Scientist: A loop phenylalanine stands out at this site, ringed by binder side chains. The target is a chalcone isomerase domain-containing protein from Alteromonadaceae, and its partner is a 94-residue minibinder.

Target: MADPVSELKKVGEAKLKVLFWDVYNSTLYSQTGEYQAEAFPQALKINYLRDIDAEDLIEKTKEEWKKLGIEQDTFSQWITMLTEIFPNIKKGDTLLLNVTENQQSEFFFNGKTIGTITDQTFGKSFLRIWLDENCSYPKVRNQLIGLNK

Starting binder: NSLDNYSKEQLKESMIFFMAALRYDIRDGPIKDLREEAIKKLKKFIEKYKQGNYDYLKSQVTKEELKDFKEDERHLMSKETLEELKEEARKLAN

Structure prediction before any mutation:
């Protein structure tokens, strides 16, 4: 079983906390250990601290893409693909996205591949949820990209 | 990271902020699977607030957590929405 982040360098890490509840720990990886927008490969590893149903992961993704101004017609096909890929999450589970050098998007769940999306615009658009300047959690973004080391 | 050096007024205002934030999360919050837990927490905060027991906040959050939460909520909800929800929370004590 290949570990896609074994050849990558850690850029930063952040915990997502909503009110009184820890949701997950996240780590961003890049080729160099520095964040550079649209410089691939990039990988985002999410270590969950709570149970989350796949439907809630999908709904959250839709909400974040809408907030970023991505058109529903554009993301609806991506949502169809993610519905087939995303598992129900239990506390302790890990979901990893690796956006490869040629911008294929590989998903791993607890170290096992669970799907690949070949649309070269998907991976960067999904990473924008955490990394866009207008993302929902700017403190998490800053920590992931290494600004608050 | 203790709130022990907060005045009673600071604790009261922080509880008002938390009740406003909990109402926002119940209505429009980013993680819907937390809604039942948020309702339960809000009911407890309302109970303690009505009792004048603002020290309850000390058992719920650290000073650093309170700072981080306020920064996040200011980004997620408008200033107008926050002030509306804070005013609603103050009415619960009267």
């Amino acid at each position: 079983m290949a570990d896609p982040v074994s050849e990558l360098k850690k850029v930063g890490e952040a915990k997502l906390k909503v009110l009184f509840w820890d949701v997950y720990n996240s780590t961003l990886y890049s080729q160099t250990g520095e964040y550079q927008a649209e410089a691939f490969p990039q990988a985002l590893k999410i270590n969950y601290l709570r149970d989350i149903d796949a439907e809630d992961l999908i709904e959250k993704t839709k909400e974040e893409w809408k907030k970023l101004g991505i058109e529903q017609d554009t993301f609806s096909q991506w949502i169809t693909m993610l519905t087939e890929i995303f598992p129900n999450i239990k506390k302790g589970d890990t979901l990893l996205l690796n956006v490869t050098e040629n911008q294929q998007s590989e998903f791993f769940f607890n170290g096992k591949t669970i799907g690949t999306i070949t649309d070269q615009t998907f991976g960067k658009s999904f990473l924008r949820i955490w990394l866009d300047e207008n993302c929902s959690y700017p403190k998490v973004r800053n920590q992931l990209i290494g600004l608050n080391k | 990271n203790s709130l022990d050096n907060y005045s009673k007024e600071q604790l009261k205002e922080s509880m008002i902020f938390f009740m406003a934030a909990l109402r926002y999360d119940i209505r429009d919050g980013p993680i819907k699977d937390l809604r039942e837990e948020a309702i339960k927490k809000l009911k407890k905060f309302i109970e303690k607030y009505k009792q004048g027991n603002y020290d309850y906040l000390k058992s719920q959050v650290t000073k650093e957590e309170l700072k981080d939460f306020k920064e996040d909520e200011r980004h997620l909800m408008s200033k107008e929405t926050l002030e509306e929800l804070k005013e609603e929370a103050r009415k619960l004590a009267n």

Colleague: That is the target's F20, between L19 and W21. All structures and binding outcomes here are computed by a model, not measured. Each step modifies the working design, the best so far.

Scientist: Binder E37 hydrogen-bonds to target W21 and forms a salt bridge with R50, while binder K41 lies against target F20 and W21. If you try E37→L + K41→Q, what do you anticipate?

Colleague: A decline in predicted binding, so the start stays. The model cannot place this variant reliably, but leucine cannot make glutamate's polar bonds, and glutamine may cover the rings less well.

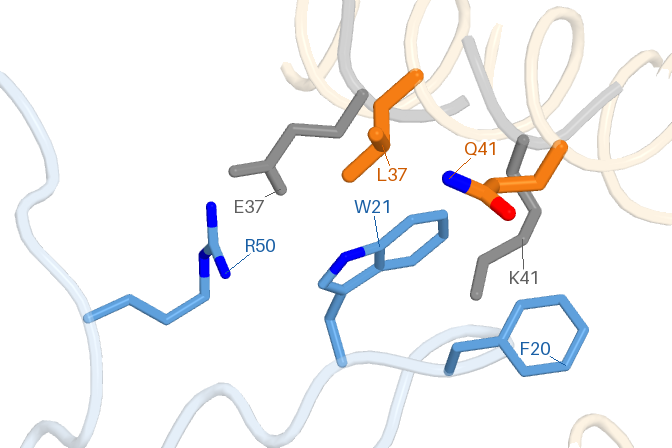
E37→L + K41→Q overlaid on the earlier pose, with old side chains gray, new ones orange, and target F20, W21 and R50 blue. These views use one predicted model apiece and draw its polar contacts as dashes; the description keeps to bonds found in a majority of the models.

Scientist: Binder L22 touches target L19, F20 and W21, and binder D25 grazes target V18 and L19. With L22→M + D25→T, which way does binding move?

Colleague: Sharply upward, the model predicts, and this becomes the working design. M22 meets target F20 and W21, T25 skims target L19, and binder D33 gains contact with target D51. Flexible methionine may fit the rings better, or removing a charge near hydrophobic residues may help.

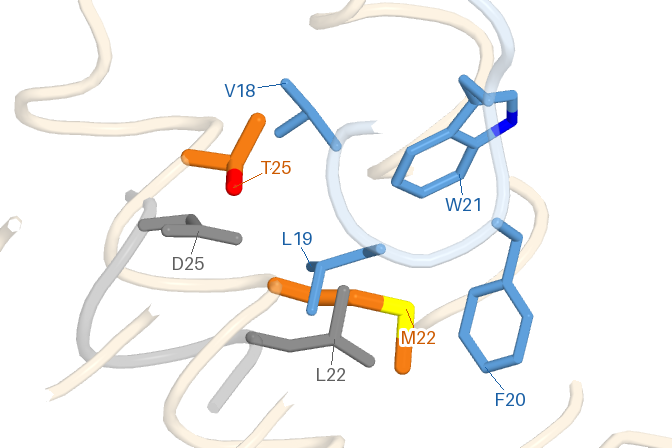
L22→M + D25→T beside target V18, L19, F20 and W21.

Scientist: Binder H75 contacts target S136 and P138, with a backbone hydrogen bond to K67, and binder E37 still holds target W21 and R50. Would E37→L + H75→E help or hurt?

Colleague: Hurt, by prediction, so neither is kept. L37 still touches target W21 but loses both polar bonds, and E75 hardly reaches target S136 and P138. Either loss could be responsible.

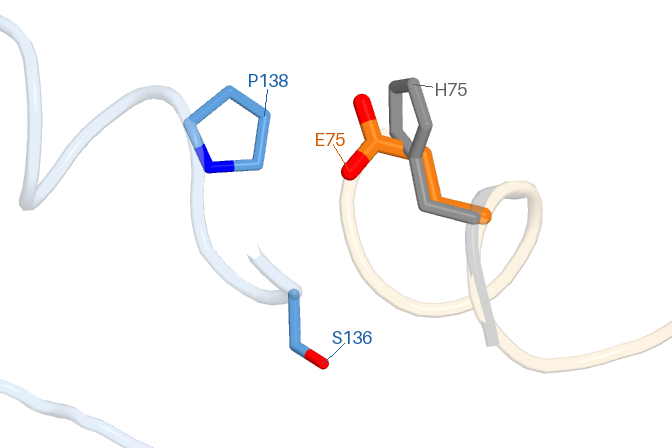
H75→E near target S136 and P138, with the old binder overlaid on the new pose.

Scientist: Binder K41 covers target F20 and W21, and binder F45 also meets that F20. Tell me what K41→F + F45→M does to affinity.

Colleague: It lowers predicted affinity greatly, leaving no dependable pose. Both newcomers are hydrophobic, so shape probably matters around these rings too.

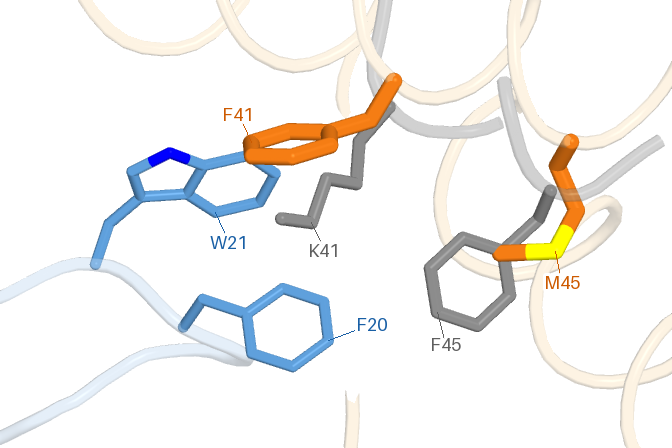
K41→F + F45→M beside target F20 and W21.

Scientist: Binder E64 has no steady partner, while H75 rests on target S136 and P138. What do you anticipate from E64→Y + H75→W?

Colleague: A steep predicted decline, with the binder's placement uncertain. Tryptophan may be too large for the histidine's spot, though the tyrosine could contribute.

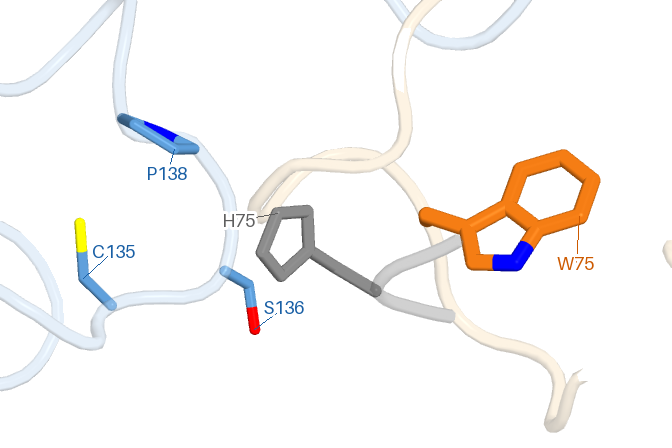
H75→W overlaid on the earlier pose, near target C135, S136 and P138.

Scientist: Binder F69 leans on target K17 and L19. If the working design acquires F69→I, where does binding go?

Colleague: Far downward in the prediction, so F69 stays. I69 keeps only target L19. Elsewhere, binder F18 loses target L19, binder M22 loses target W21, and binder D33 loses its salt bridge to target R50. In this setting, the smaller side chain seems to loosen the wider packing.

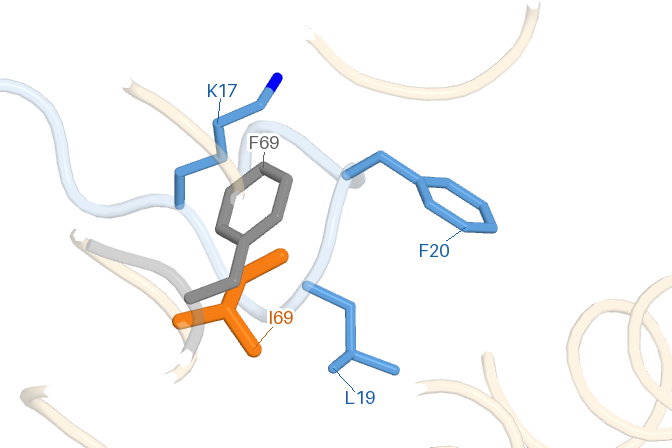
F69→I beside target K17, L19 and F20.

Scientist: V61, in a binder loop, touches target F20, and binder E64 has no lasting contact. Would V61→K + E64→D help or hurt?

Colleague: Hurt badly, according to the model, which finds no convincing arrangement. A charge beside the target's phenylalanine is a plausible cause, but the two substitutions aren't separated.

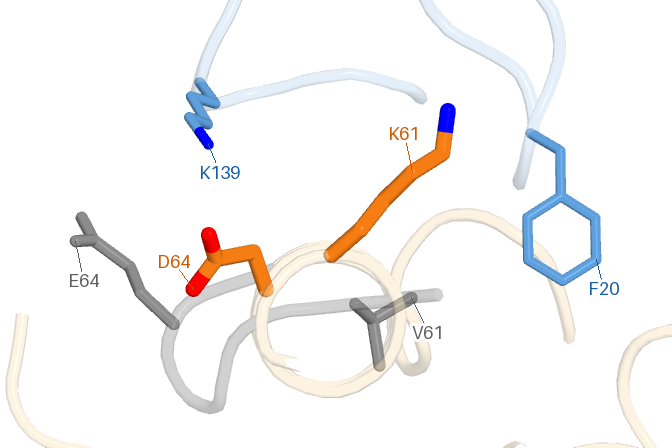
V61→K + E64→D with target F20 and K139.

Scientist: Binder D33 pairs with target R50 and touches D51. What does D33→K do to affinity?

Colleague: It lowers the computed affinity. K33 still touches target D51 and bridges to D53 instead. However, binder M22, I31 and K32 lose links to target W21, V23 and D56, respectively, so the new pairing may come at its neighbours' expense.

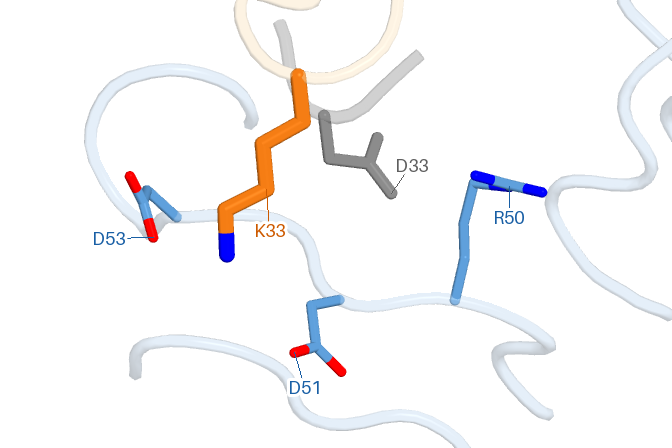
D33→K among target R50, D51 and D53.

Scientist: Binder loop residue I31 sits against target V23, and binder E37 engages target W21 and R50. What would you expect of I31→M + E37→L?

Colleague: A large decline in modelled binding, with no trustworthy contacts to read. Every variant carrying L37 has fared worse, which suggests a preference for glutamate, although that substitution never appears alone.

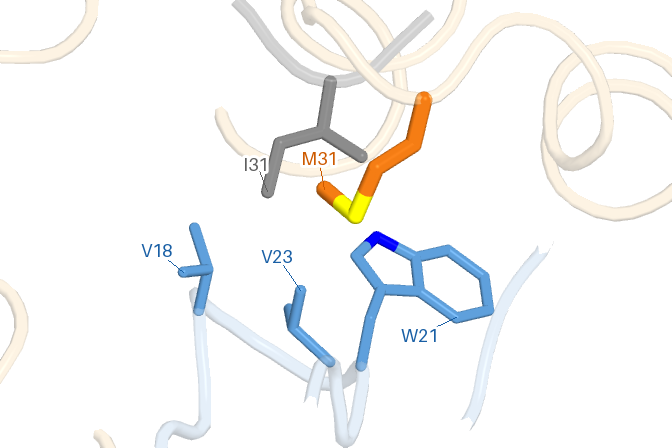
I31→M near target V18, W21 and V23.

Scientist: Binder A21 touches target L19. Suppose we take A21→Y + E37→W, again replacing the partner of target W21 and R50. Which way does binding move?

Colleague: Most likely a long way down, and the model settles on no clear pose. Two bulky rings may crowd the target's hydrophobic ridge.

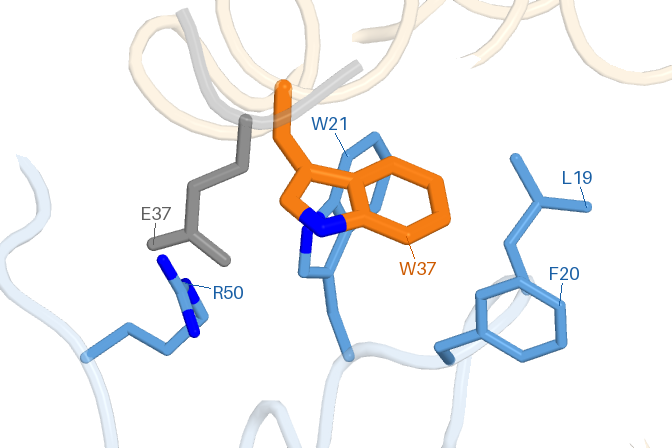
E37→W with target L19, F20, W21 and R50.

Scientist: Binder V61 meets target F20, and binder H75 meets target S136 and P138. Does V61→Y + H75→W help or hurt?

Colleague: It hurts greatly in the prediction. The geometry is unresolved, but excess bulk at either position could explain it.

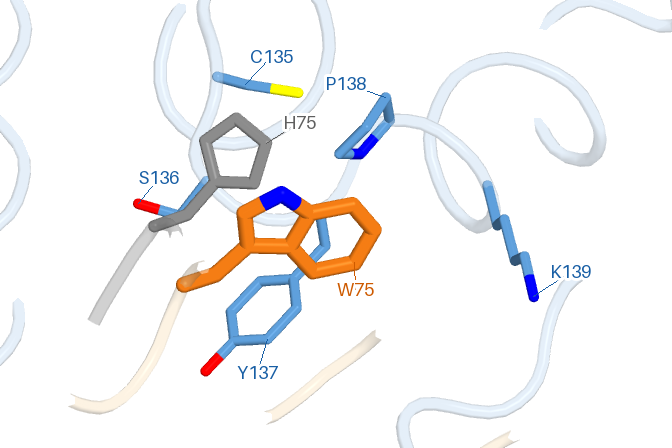
H75→W beside target C135 through K139.

Scientist: Back to binder D33, next to target R50 and D51. Tell me what D33→A does to affinity.

Colleague: It leaves predicted affinity about unchanged, and D33 stays. A33 only brushes target D51 and D56, and binder K32 loses its bridge to that D56. These salt bridges appear dispensable, so lysine's earlier penalty probably reflects more than losing aspartate.

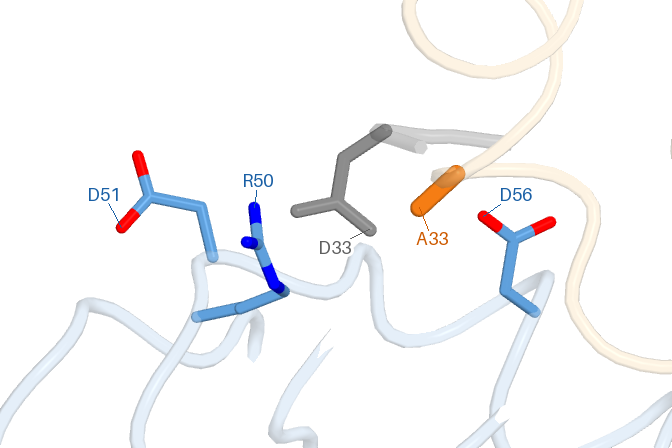
D33→A near target R50, D51 and D56.

Scientist: Binder K32 pairs with target D56, and binder H75 lies on target S136 and P138. What do you anticipate from K32→E + H75→R?

Colleague: A severe predicted decline, without a reliable docking position. Glutamate may repel target D56, and arginine may fit poorly where a compact ring sits.

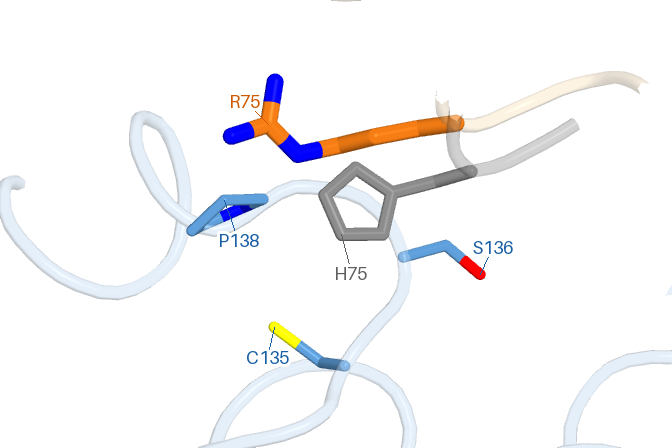
H75→R beside target C135, S136 and P138.

Scientist: And with D33→T + H75→E, replacing the binder's contacts to target R50 and D51 and to S136 and P138, where does binding head?

Colleague: Steeply downward, as modelled. T33 grazes target D51 and D56, E75 has no stable partner, and the binder shifts, gaining contacts on target F20 and W21 while losing others on V18 and L19. Since alanine is tolerated at binder position 33, I suspect E75, but threonine may add to the damage.

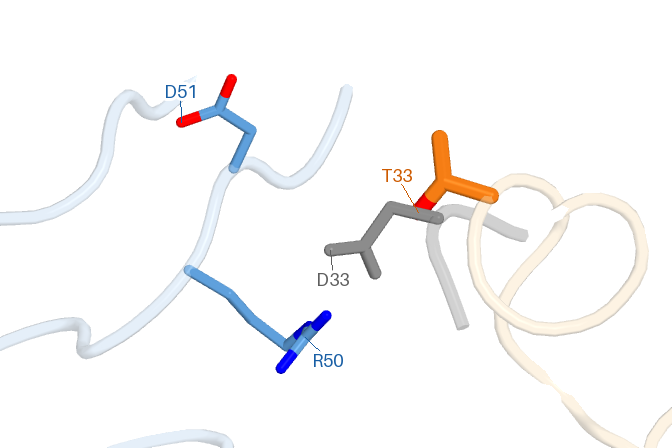
D33→T beside target R50 and D51.

Scientist: F18, on the binder's first helix, touches target L19 and F20. Would F18→L help or hurt?

Colleague: Help, the model predicts, and it joins the working design. L18 keeps only target F20, while binder I31 gains target I52 and binder F69 gains target F20. The bridge from binder K32 to target D56 goes. A smaller hydrophobic residue may let its neighbours settle closer.

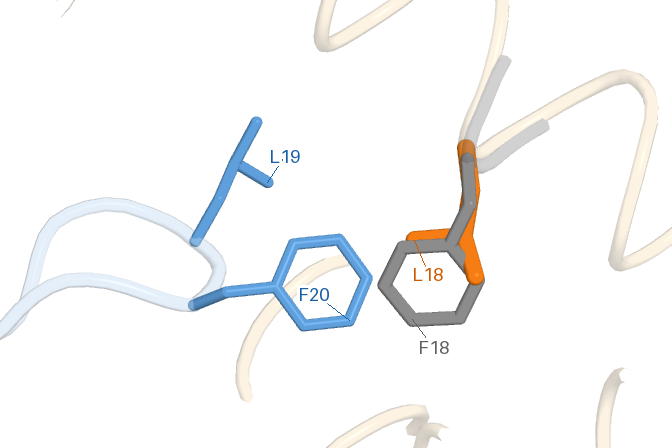
F18→L beside target L19 and F20.

Scientist: Binder L34 nestles among target V18, W21 and R50, and binder F45 meets target F20. What does L34→P + F45→Y do to affinity?

Colleague: It lowers expected affinity drastically, and no credible pose emerges. Proline probably disrupts the binder's second helix, and tyrosine's hydroxyl may be unwelcome in a hydrophobic contact.

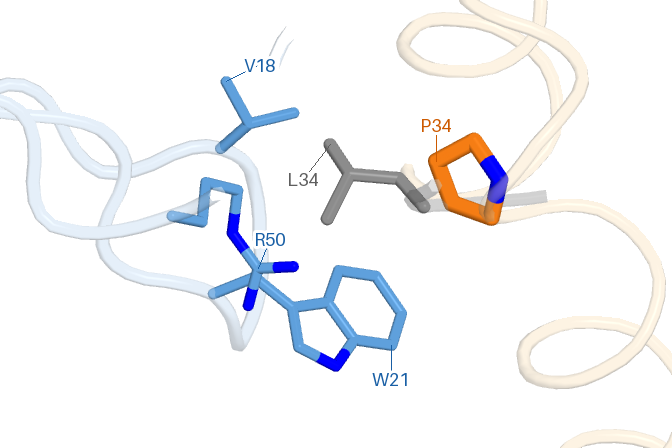
L34→P overlaid on the earlier pose, near target V18, W21 and R50.

Scientist: Binder D28 just reaches target E63, and binder F69 now contacts target K17, L19 and F20. What do you anticipate from D28→K + F69→I?

Colleague: A large predicted improvement, and both are kept. K28 still only grazes target E63, and I69 touches target L19. Binder P30, K32 and E73 gain links to target E59, D56 and L19, respectively. Binder A21 leaves target L19, while target W21 loses its contact with binder M22 and its hydrogen bond to binder E37.

Lysine may suit the acidic target helix better than aspartate does. But F69→I alone does badly before L18 arrives, so the reversal could depend on K28, L18 or both.

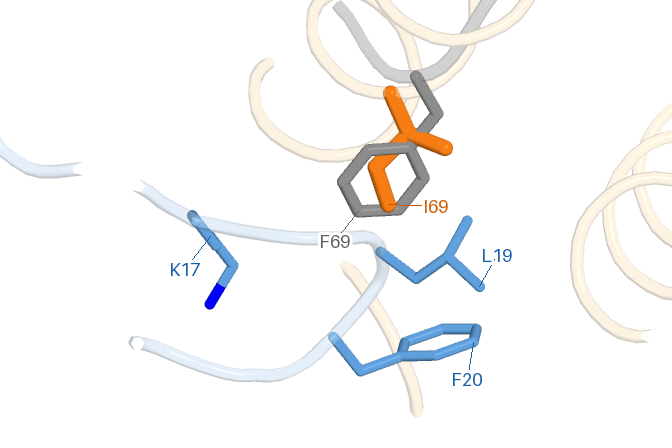
F69→I with target K17, L19 and F20.

Scientist: Which design ranks highest overall?

Colleague: That one, carrying F18→L + L22→M + D25→T + D28→K + F69→I. Its predicted binding is far better than the start's, and its interface is modelled confidently.

Final binder: NSLDNYSKEQLKESMIFLMAAMRYTIRKGPIKDLREEAIKKLKKFIEKYKQGNYDYLKSQVTKEELKDIKEDERHLMSKETLEELKEEARKLAN

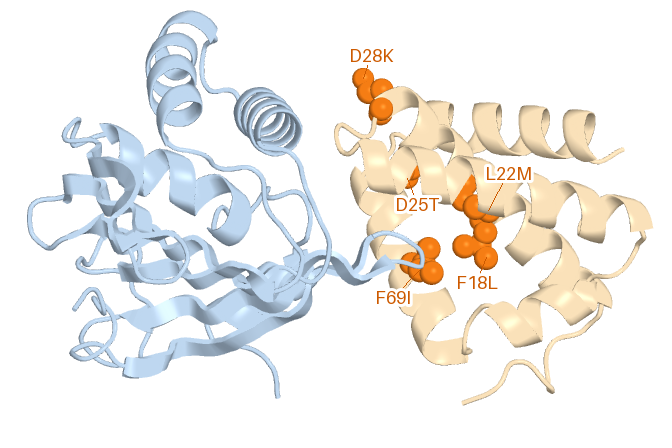
The final complex, with the target pale blue, the binder pale orange, and side chains that differ from the start as orange spheres.

Scientist: So what does this target want from a binder?

Colleague: The predictions favor fitted hydrophobic packing around its L19, F20 and W21. Binder L18, M22, F45, V61 and the long chain of K41 surround target F20. Binder L34, E37, A38 and K41 flank target W21, and binder M22, I69 and E73 cover target L19. Leucine outranks phenylalanine at binder position 18, whereas the choice at 69 depends on the other substitutions present.

At the edges, they favor keeping binder H75, which hydrogen-bonds to the backbone of target C135 and touches S136 and P138. They also lean toward lysines at binder positions 28 and 32, facing target E63 and D56, while position 33 accepts aspartate or alanine.

They argue against binder lysine at 33 and, less certainly because the evidence comes from paired substitutions, against large rings at 21, 37, 41, 61 or 75, charge at 61, proline at 34, and giving up E37 or H75.